Side-chain swaps in an antibody Fv against a RelE/ParE family toxin

The target is a type II toxin-antitoxin system RelE/ParE family toxin from Bacteroidia: MRYKVKWTLSAQNDFDLITDYLLENWSDSVLQKFIEITEASIQQIIRFPTLFPIIYKKERVRKCVLTKQNTLYYKIKDSEIQILRIFDTRLNPSKLQF

The starting Fv, with heavy chain (HC) and light chain (LC) each numbered sequentially: VH: QVQLQESGPGLVKPSETLSLTCTVSGGSISESEFLWGWIRQPPGKGLEWIGSILYSEITYYNPSLKSRVTISVDTSKNQFSLKMNSMTAADTAVYYCARNSPRLEFAESLGSRRNFRYWGQGTLVTVSS VL: QSALTQPPSVSGAPGQRVAISCTGSSANIGAGFSVHWYQQLPRTAPKLLIYGSSRRPSGVPDRFSGSQSGTSASLVITGLQPEDEADYFCQSLDSDLNALVFGTGTKVTVL

Structure prediction before any mutation:
Amino acid sequence: MRYKVKWTLSAQNDFDLITDYLLENWSDSVLQKFIEITEASIQQIIRFPTLFPIIYKKERVRKCVLTKQNTLYYKIKDSEIQILRIFDTRLNPSKLQF
Amino acid sequence: QVQLQESGPGLVKPSETLSLTCTVSGGSISESEFLWGWIRQPPGKGLEWIGSILYSEITYYNPSLKSRVTISVDTSKNQFSLKMNSMTAADTAVYYCARNSPRLEFAESLGSRRNFRYWGQGTLVTVSS
Amino acid sequence: QSALTQPPSVSGAPGQRVAISCTGSSANIGAGFSVHWYQQLPRTAPKLLIYGSSRRPSGVPDRFSGSQSGTSASLVITGLQPEDEADYFCQSLDSDLNALVFGTGTKVTVL
Repeated sequence: MRYKVKWTLSAQNDFDLITDYLLENWSDSVLQKFIEITEASIQQIIRFPTLFPIIYKKERVRKCVLTKQNTLYYKIKDSEIQILRIFDTRLNPSKLQF
Repeated sequence: QVQLQESGPGLVKPSETLSLTCTVSGGSISESEFLWGWIRQPPGKGLEWIGSILYSEITYYNPSLKSRVTISVDTSKNQFSLKMNSMTAADTAVYYCARNSPRLEFAESLGSRRNFRYWGQGTLVTVSS
Repeated sequence: QSALTQPPSVSGAPGQRVAISCTGSSANIGAGFSVHWYQQLPRTAPKLLIYGSSRRPSGVPDRFSGSQSGTSASLVITGLQPEDEADYFCQSLDSDLNALVFGTGTKVTVL
């Protein structure tokens, strides 16, 4: 089965903030590496949607670690993989909302 | 550090086509996922995004201008270009090229919605007979 | 009608606080899209001042701050300096226009 990938507005903003941070405080090569890791992880999720563990059972949200600092949260709904958030794991987890 | 420089004619006759080129140095268009954009500013007025392009020729246009704008890229010269047809006096402006945010392939809805960090110095284009 | 509206001008004496509003709609700021701010000194290209609604690029003083709430955003300058006299533009995405949109611009005058 082929899944469509859909980004929530929150996930789009999360990605924008991370990439702007990397551009400002690091190098173009660090930013490019983050983009590559993110794309590869999404492709792995498309191929194996249930590979990564559920972390919020009621919402059925799954967790995919991208880097030591960033984790991608997604869920599977019908034929869609919905990217919900990309969250810095060093921040207070109670700030994470879906 | 990425630098951008606009080049092209400063004067265009009404109804003719504007052609501008942006030369990029200190970075590579073909080896990055950054979008490359055109923005204009009529004298004494605000900024208007025209469009942005990726090295793969994926292009995003301001729909208000799309019918008469073509943005292209020449990766062998590390340049990208703007053509705007049917110029009128209302198109008199300073034209800037700028580096836009990166594109993520699986996030097609993201487009070119982000900030512009590196700007060229701008070039004034006057539309006059 | 512009998608992002700013006051045409604001003024303040050195050391004072000024605030610049950026008023949008549910199609842009109200949809949760980030707001970016640019400073344009006379006869120069715009310079990124605030990104991601509240973050400062390296080299921008901490007397510049940004925020976003509801359908509006705000740029605040504290400790106003003569060199802050410039035009300031907000920028976001508009989902109805399907375009990057800039605010109408605000001239800051230092008295």

All structures and changes in binding described here are computed predictions, and none has been checked by experiment.

1. Is HC L104I + E105K predicted to hurt or help binding? It helps, and this mutant becomes the running best. In CDR-H3, I104 keeps leucine's contacts with target W7, F15 and E39 and adds T38. HC K105 retains a backbone hydrogen bond to target E39 while removing a negative charge beside it. Either closer packing or reduced repulsion could explain the gain.

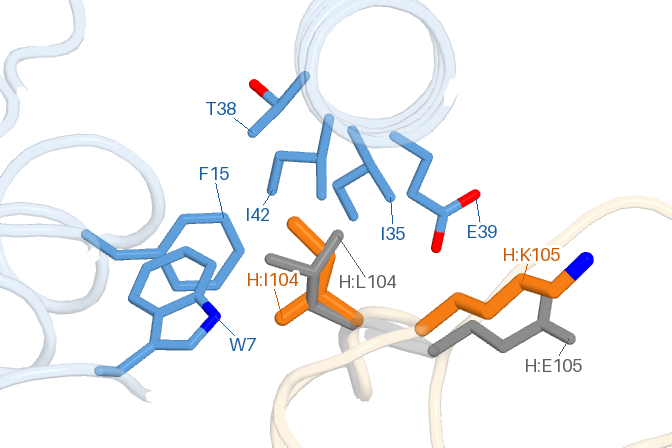
HC L104I + E105K near target W7, F15, T38 and E39, with old side chains gray, new ones orange and target residues blue. Only one of the repeated predictions is pictured each time, with dashes for its possible hydrogen bonds; a bond that most other predictions lack is treated as absent in the text.

2. Does HC R99K + R117Y strengthen the predicted hold on the target? No, it weakens it. In CDR-H3, K99 still pairs with target D28, but Y117 gives up salt bridges to target D20 and E24, keeping only L23. The lost charge pairing may matter here, though the swaps are not tested separately.

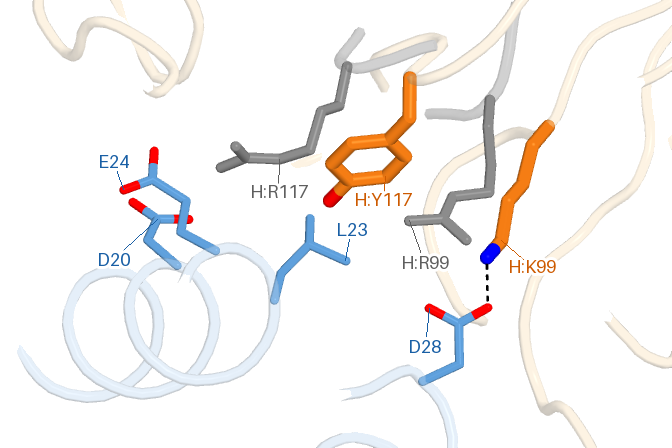
HC R99K + R117Y beside target D20, L23, E24 and D28.

3. Is HC K105N + L110D + R113E + LC S58A deleterious to binding? Yes, severely so in the prediction. The mutant cannot be placed reliably, so its contacts are unknown. HC L110 and R113 previously grazed target Q12, and the arginine also N13 and D16, so two new acids may be unwelcome near that aspartate.

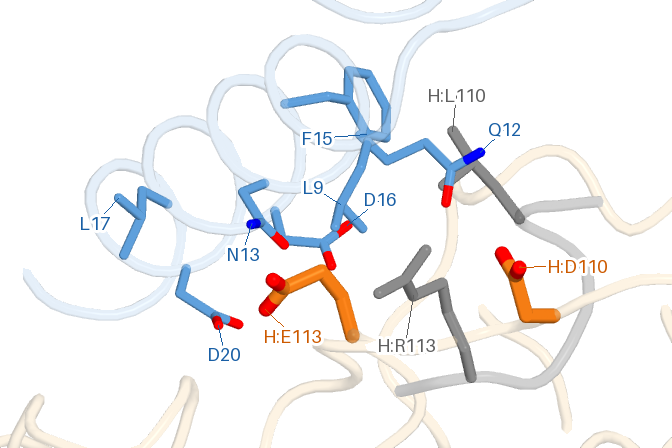
HC L110D + R113E, overlaid on the earlier pose, near target Q12, N13 and D16.

4. Does HC E33K + K105E + R114I + LC P57A hurt or help? Neither, as predicted binding hardly moves. HC K33 gains a salt bridge to target E39, but HC E105 puts a like charge back beside it, and HC I114 loses the bridge to target D16. These effects may cancel.

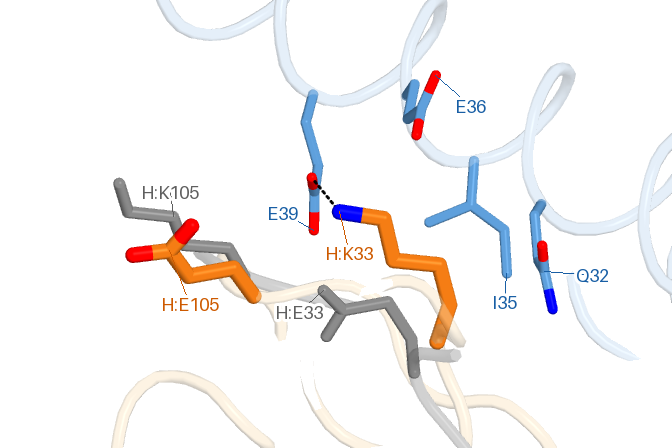
HC E33K + K105E beside target Q32, I35, E36 and E39.

5. Does HC E31N + E33A + S109E strengthen binding? Yes, the predicted gain is large, making this the running best. The pose shifts. In CDR-H1, N31 hydrogen-bonds to target Q32 and the D28 backbone, while HC A33 removes an acid near target E39. In CDR-H3, E109 trades serine's hydrogen bond to target Q12 for one to the W7 backbone and lies against K6, W7 and Q12. All three swaps could contribute.

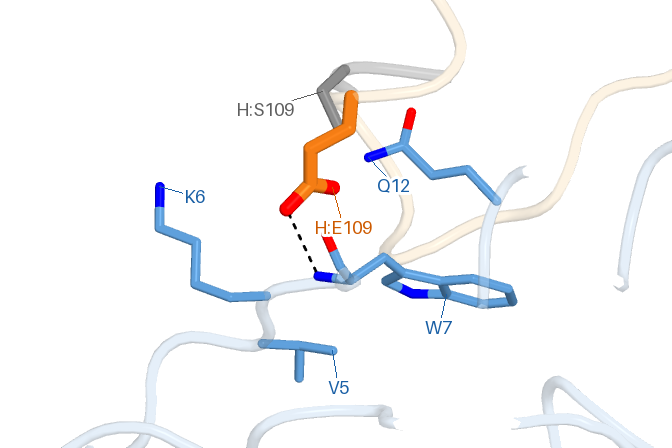
HC S109E beside target V5, K6, W7 and Q12.

6. Is HC N100E + G111R + LC S34A + R55L deleterious? No, it is predicted to be advantageous and becomes the running best. In CDR-L2, L55 stays against target L17 but loses arginine's bonds to N13 and D16. The other three positions make no lasting target contact. Elsewhere, HC S32 gains a hydrogen bond to target Q32, and LC Y51 meets target D16. These contacts do not clearly explain the improvement.

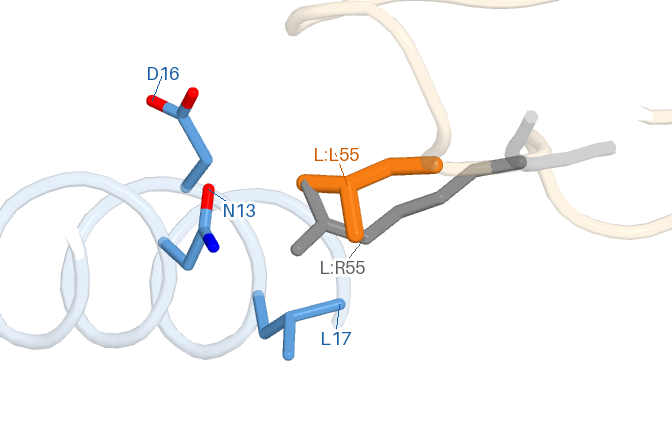
LC R55L beside target N13, D16 and L17.

7. Does HC S32T + E109T hurt or help? It hurts predicted binding greatly. HC T32 preserves the hydrogen bond to target Q32, whereas HC T109 only brushes target Q12 and releases K6 and W7. A short, branched side chain probably cannot reach that target strand as glutamate does.

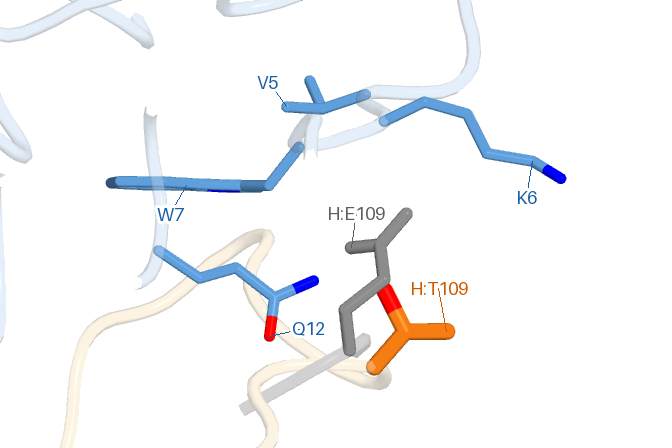
HC E109T near target V5, K6, W7 and Q12.

8. Does HC N31E + L35Y + LC L55R + P57A tighten the hold? No, predicted binding gets weaker. HC E31 loses asparagine's hydrogen bonds and brings an acid near target D28, which may repel it. LC R55 still rests on target L17, while HC Y35 and LC A57 make no consistent target contact.

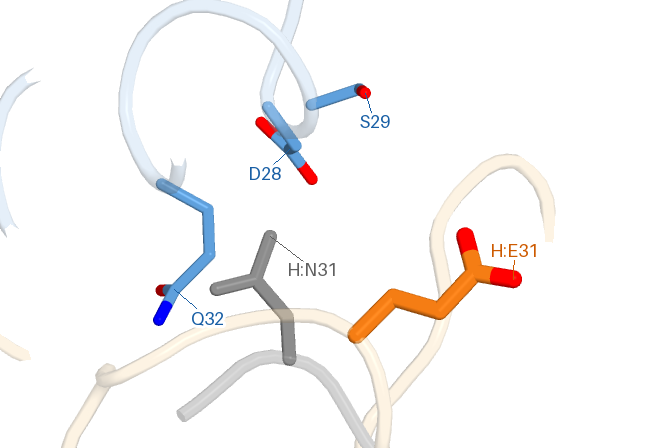
HC N31E near target D28, S29 and Q32.

9. Is HC S32E + A107I + E109M + LC S58N deleterious? Yes, the predicted loss is large. HC E32 drops the hydrogen bond to target Q32, and HC M109 leaves target K6, W7 and Q12. Methionine has length but lacks glutamate's carboxylate, a plausible cause. HC I107 stays on target W7, and LC N58 adds a hydrogen bond to target E24 without rescuing the mutant.

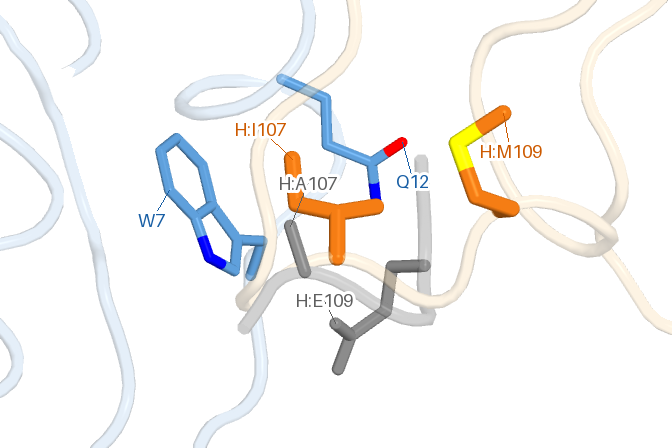
HC A107I + E109M near target W7 and Q12, with the old binder overlaid on the new pose.

10. Does HC N31E + I104L + K105E + E109S hurt or help? It hurts computed binding badly. HC E31 loses the bond to target D28, and HC L104 no longer reaches target W7 or T38. HC E105 returns an acid to the vicinity of target E39. HC S109 still bonds to the target's W7 backbone but misses K6 and Q12. The cost may be shared among these reversions.

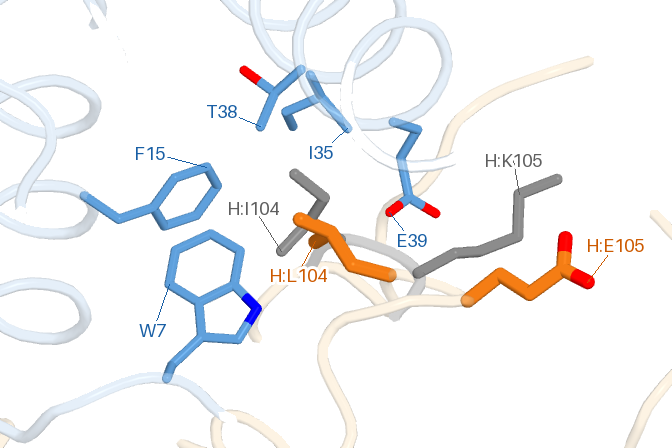
HC I104L + K105E near target W7, F15, I35, T38 and E39.

11. Does HC N31H + A107W strengthen binding? No, it is predicted to weaken it. HC H31 keeps a hydrogen bond to target Q32 but not to the D28 backbone. HC W107 loses alanine's contact with target W7, and nearby HC E109 and L110 shed some packing. Tryptophan may be too bulky for this part of the loop.

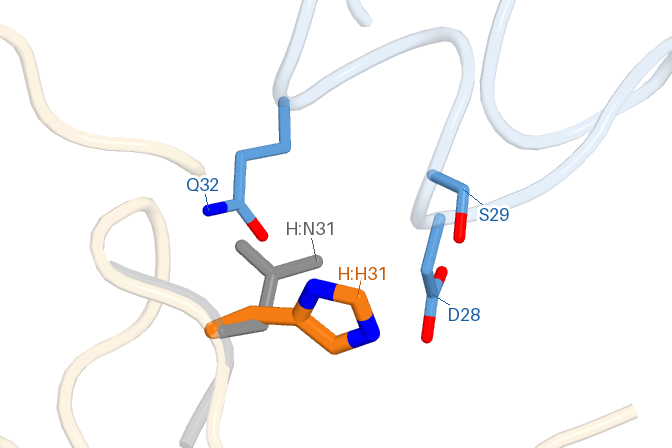
HC N31H beside target D28, S29 and Q32.

12. Is HC S32Y + I104G + E109S + R113P deleterious? Yes, modelled binding falls sharply. HC G104 gives up nearly all of isoleucine's packing, HC S109 merely skims target W7, and HC P113 abandons target Q12, N13 and D16. HC Y32 spreads along the target helix and hydrogen-bonds to E39, apparently too little to compensate.

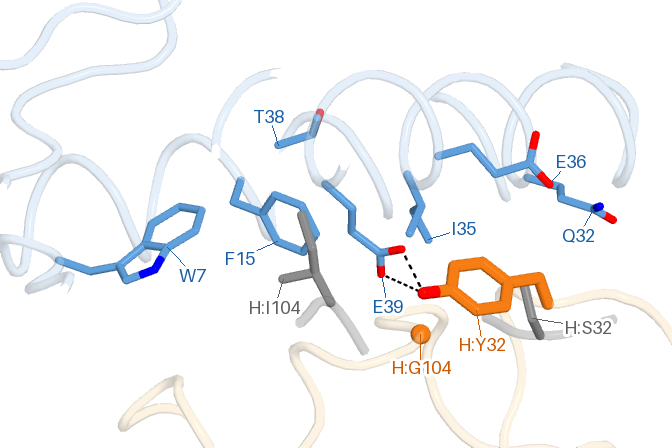
HC S32Y + I104G near target W7, F15, Q32, I35 and E39.

13. Does HC I104G + R113A hurt or help? It hurts, by a wide predicted margin. Glycine has no side chain to fill the space among target W7, F15, I35 and T38. HC A113 still touches target Q12 but cannot form arginine's bonds to N13 and D16, although HC R103 picks up a bridge to that aspartate. Both losses plausibly count.

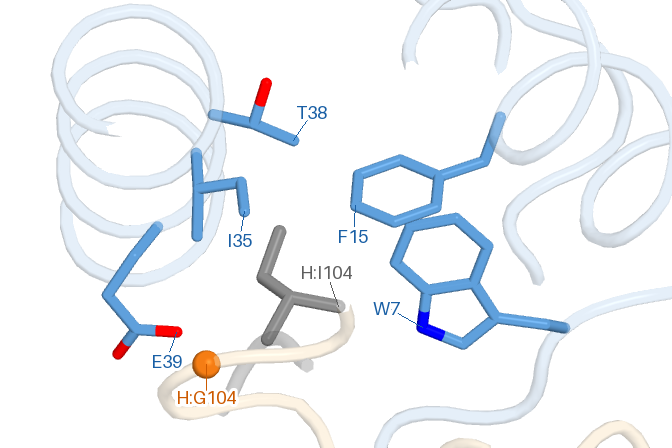
HC I104G near target W7, F15, I35, T38 and E39.

14. Does HC N31Y + K105I + R117P strengthen the hold? No, predicted binding stays roughly where it was. HC Y31 replaces hydrogen bonds with packing against target D28, S29 and Q32. HC I105 keeps the backbone bond to target E39, suggesting that a positive charge is optional there. HC P117 loses the salt bridge to target D20, perhaps offset by new CDR-H1 backbone bonds to target Q32.

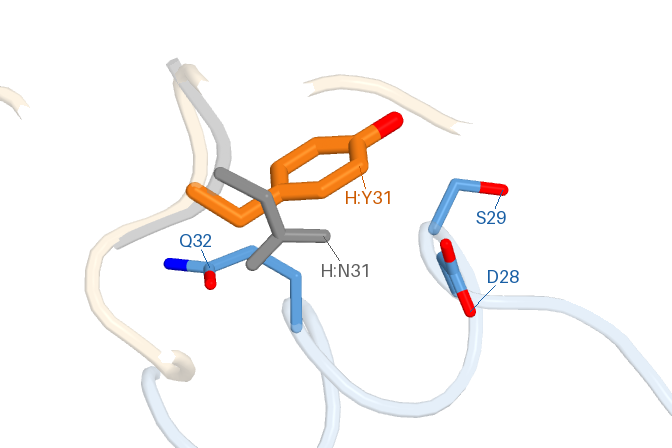
HC N31Y beside target D28, S29 and Q32.

15. Is HC A107S + LC L55P deleterious? Yes, it is predicted to be. HC S107 still meets target W7, and LC P55 still meets target L17, so the contacts do not explain the drop. Polar serine may suit the aromatic ring less well, or proline may strain CDR-L2.

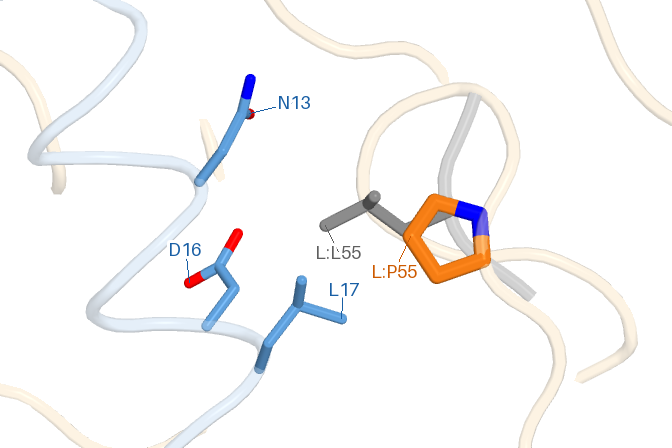
LC L55P near target N13, D16 and L17.

16. Does HC E109V + LC L55I hurt or help? It is expected to hurt binding a great deal. HC V109, short and nonpolar, loses both the hydrogen bond to the target's W7 backbone and the packing around it. LC I55 also slips off target L17.

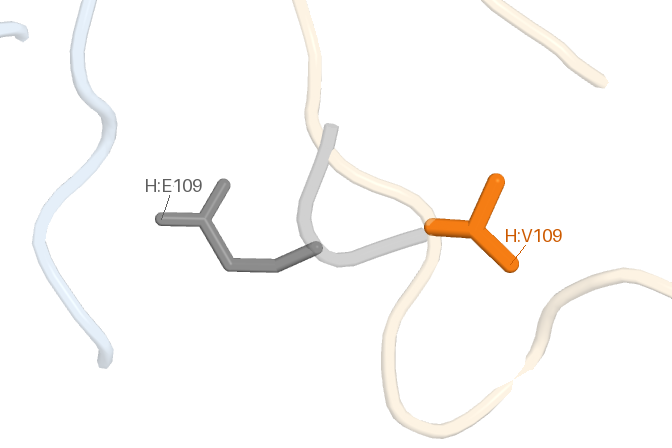
HC E109V, with the old binder overlaid on the new pose and no target residue near enough to draw.

17. Does LC L55I + D96S strengthen binding? No, the prediction is about unchanged. LC I55 holds leucine's contact with target L17 this time, and position 96 in CDR-L3 has no stable target contact before or after. This tolerance points to HC E109V as the likely cause of the previous mutant's loss.

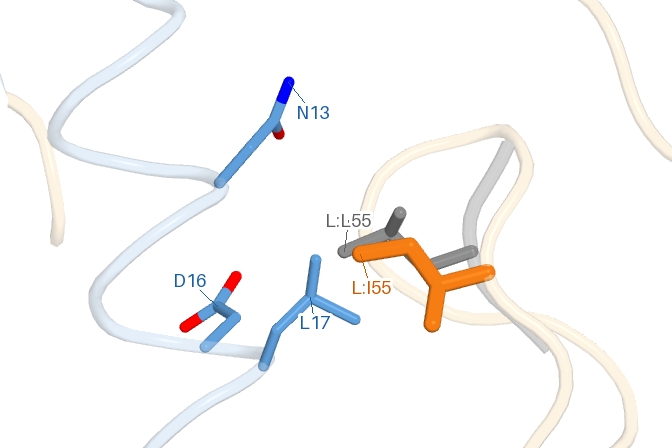
LC L55I near target N13, D16 and L17.

18. Is HC R99S + A107I + L110G + LC S58R deleterious? Yes, predicted binding is much weaker. HC S99 loses the salt bridge to target D28, and HC G110 leaves target Q12 and F15. HC I107 and LC R58 keep their respective contacts with target W7 and E24, so the two shortened side chains are the likelier causes.

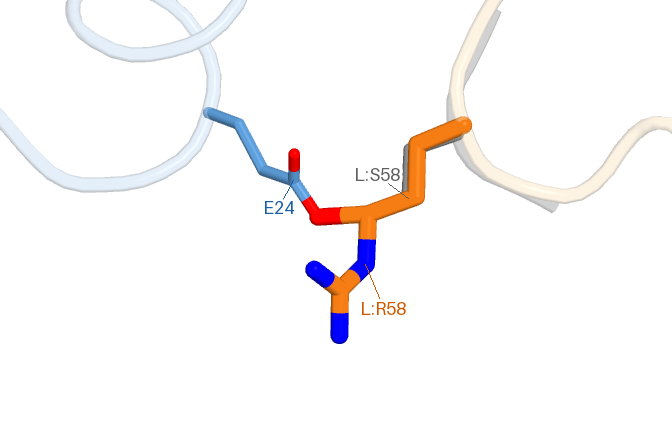
LC S58R beside target E24.

The best design overall is mutant 6, predicted to bind far better than the start. It carries HC E31N + E33A + N100E + L104I + E105K + S109E + G111R and LC S34A + R55L.

Its sequence is: VH: QVQLQESGPGLVKPSETLSLTCTVSGGSISNSAFLWGWIRQPPGKGLEWIGSILYSEITYYNPSLKSRVTISVDTSKNQFSLKMNSMTAADTAVYYCARESPRIKFAEELRSRRNFRYWGQGTLVTVSS VL: QSALTQPPSVSGAPGQRVAISCTGSSANIGAGFAVHWYQQLPRTAPKLLIYGSSLRPSGVPDRFSGSQSGTSASLVITGLQPEDEADYFCQSLDSDLNALVFGTGTKVTVL

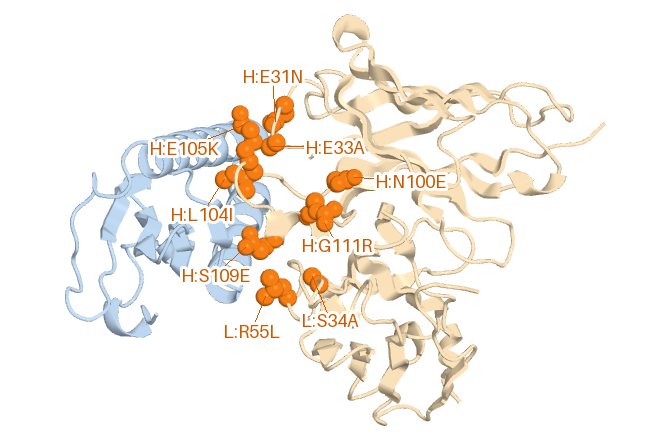
The final complex, with the target pale blue, the binder pale orange and side chains that differ from the start as orange spheres.

The predictions favor a CDR-H3 that covers the target's W7 strand and neighboring helices. HC 104 suits a substantial hydrophobic side chain, here isoleucine, against target W7, F15 and I35. Alongside it, HC F106 covers target I42 and I46, HC L110 meets target F15, and small HC A107 rests on target W7. HC 109 favors glutamate, which reaches the target's W7 backbone. Every mutant replacing it fares far worse, though each carries other swaps too.

Around this core, the predictions favor arginines at HC 99 and 113, facing target D28 and D16. They also favor neutral residues at HC 31 and 32, such as asparagine and serine, by target Q32, and leucine or isoleucine at LC 55 against target L17. They argue against acids at HC 31, 33 and 105, near target D28 and E39, and against glycine at HC 104 or 110 and bulk at HC 107.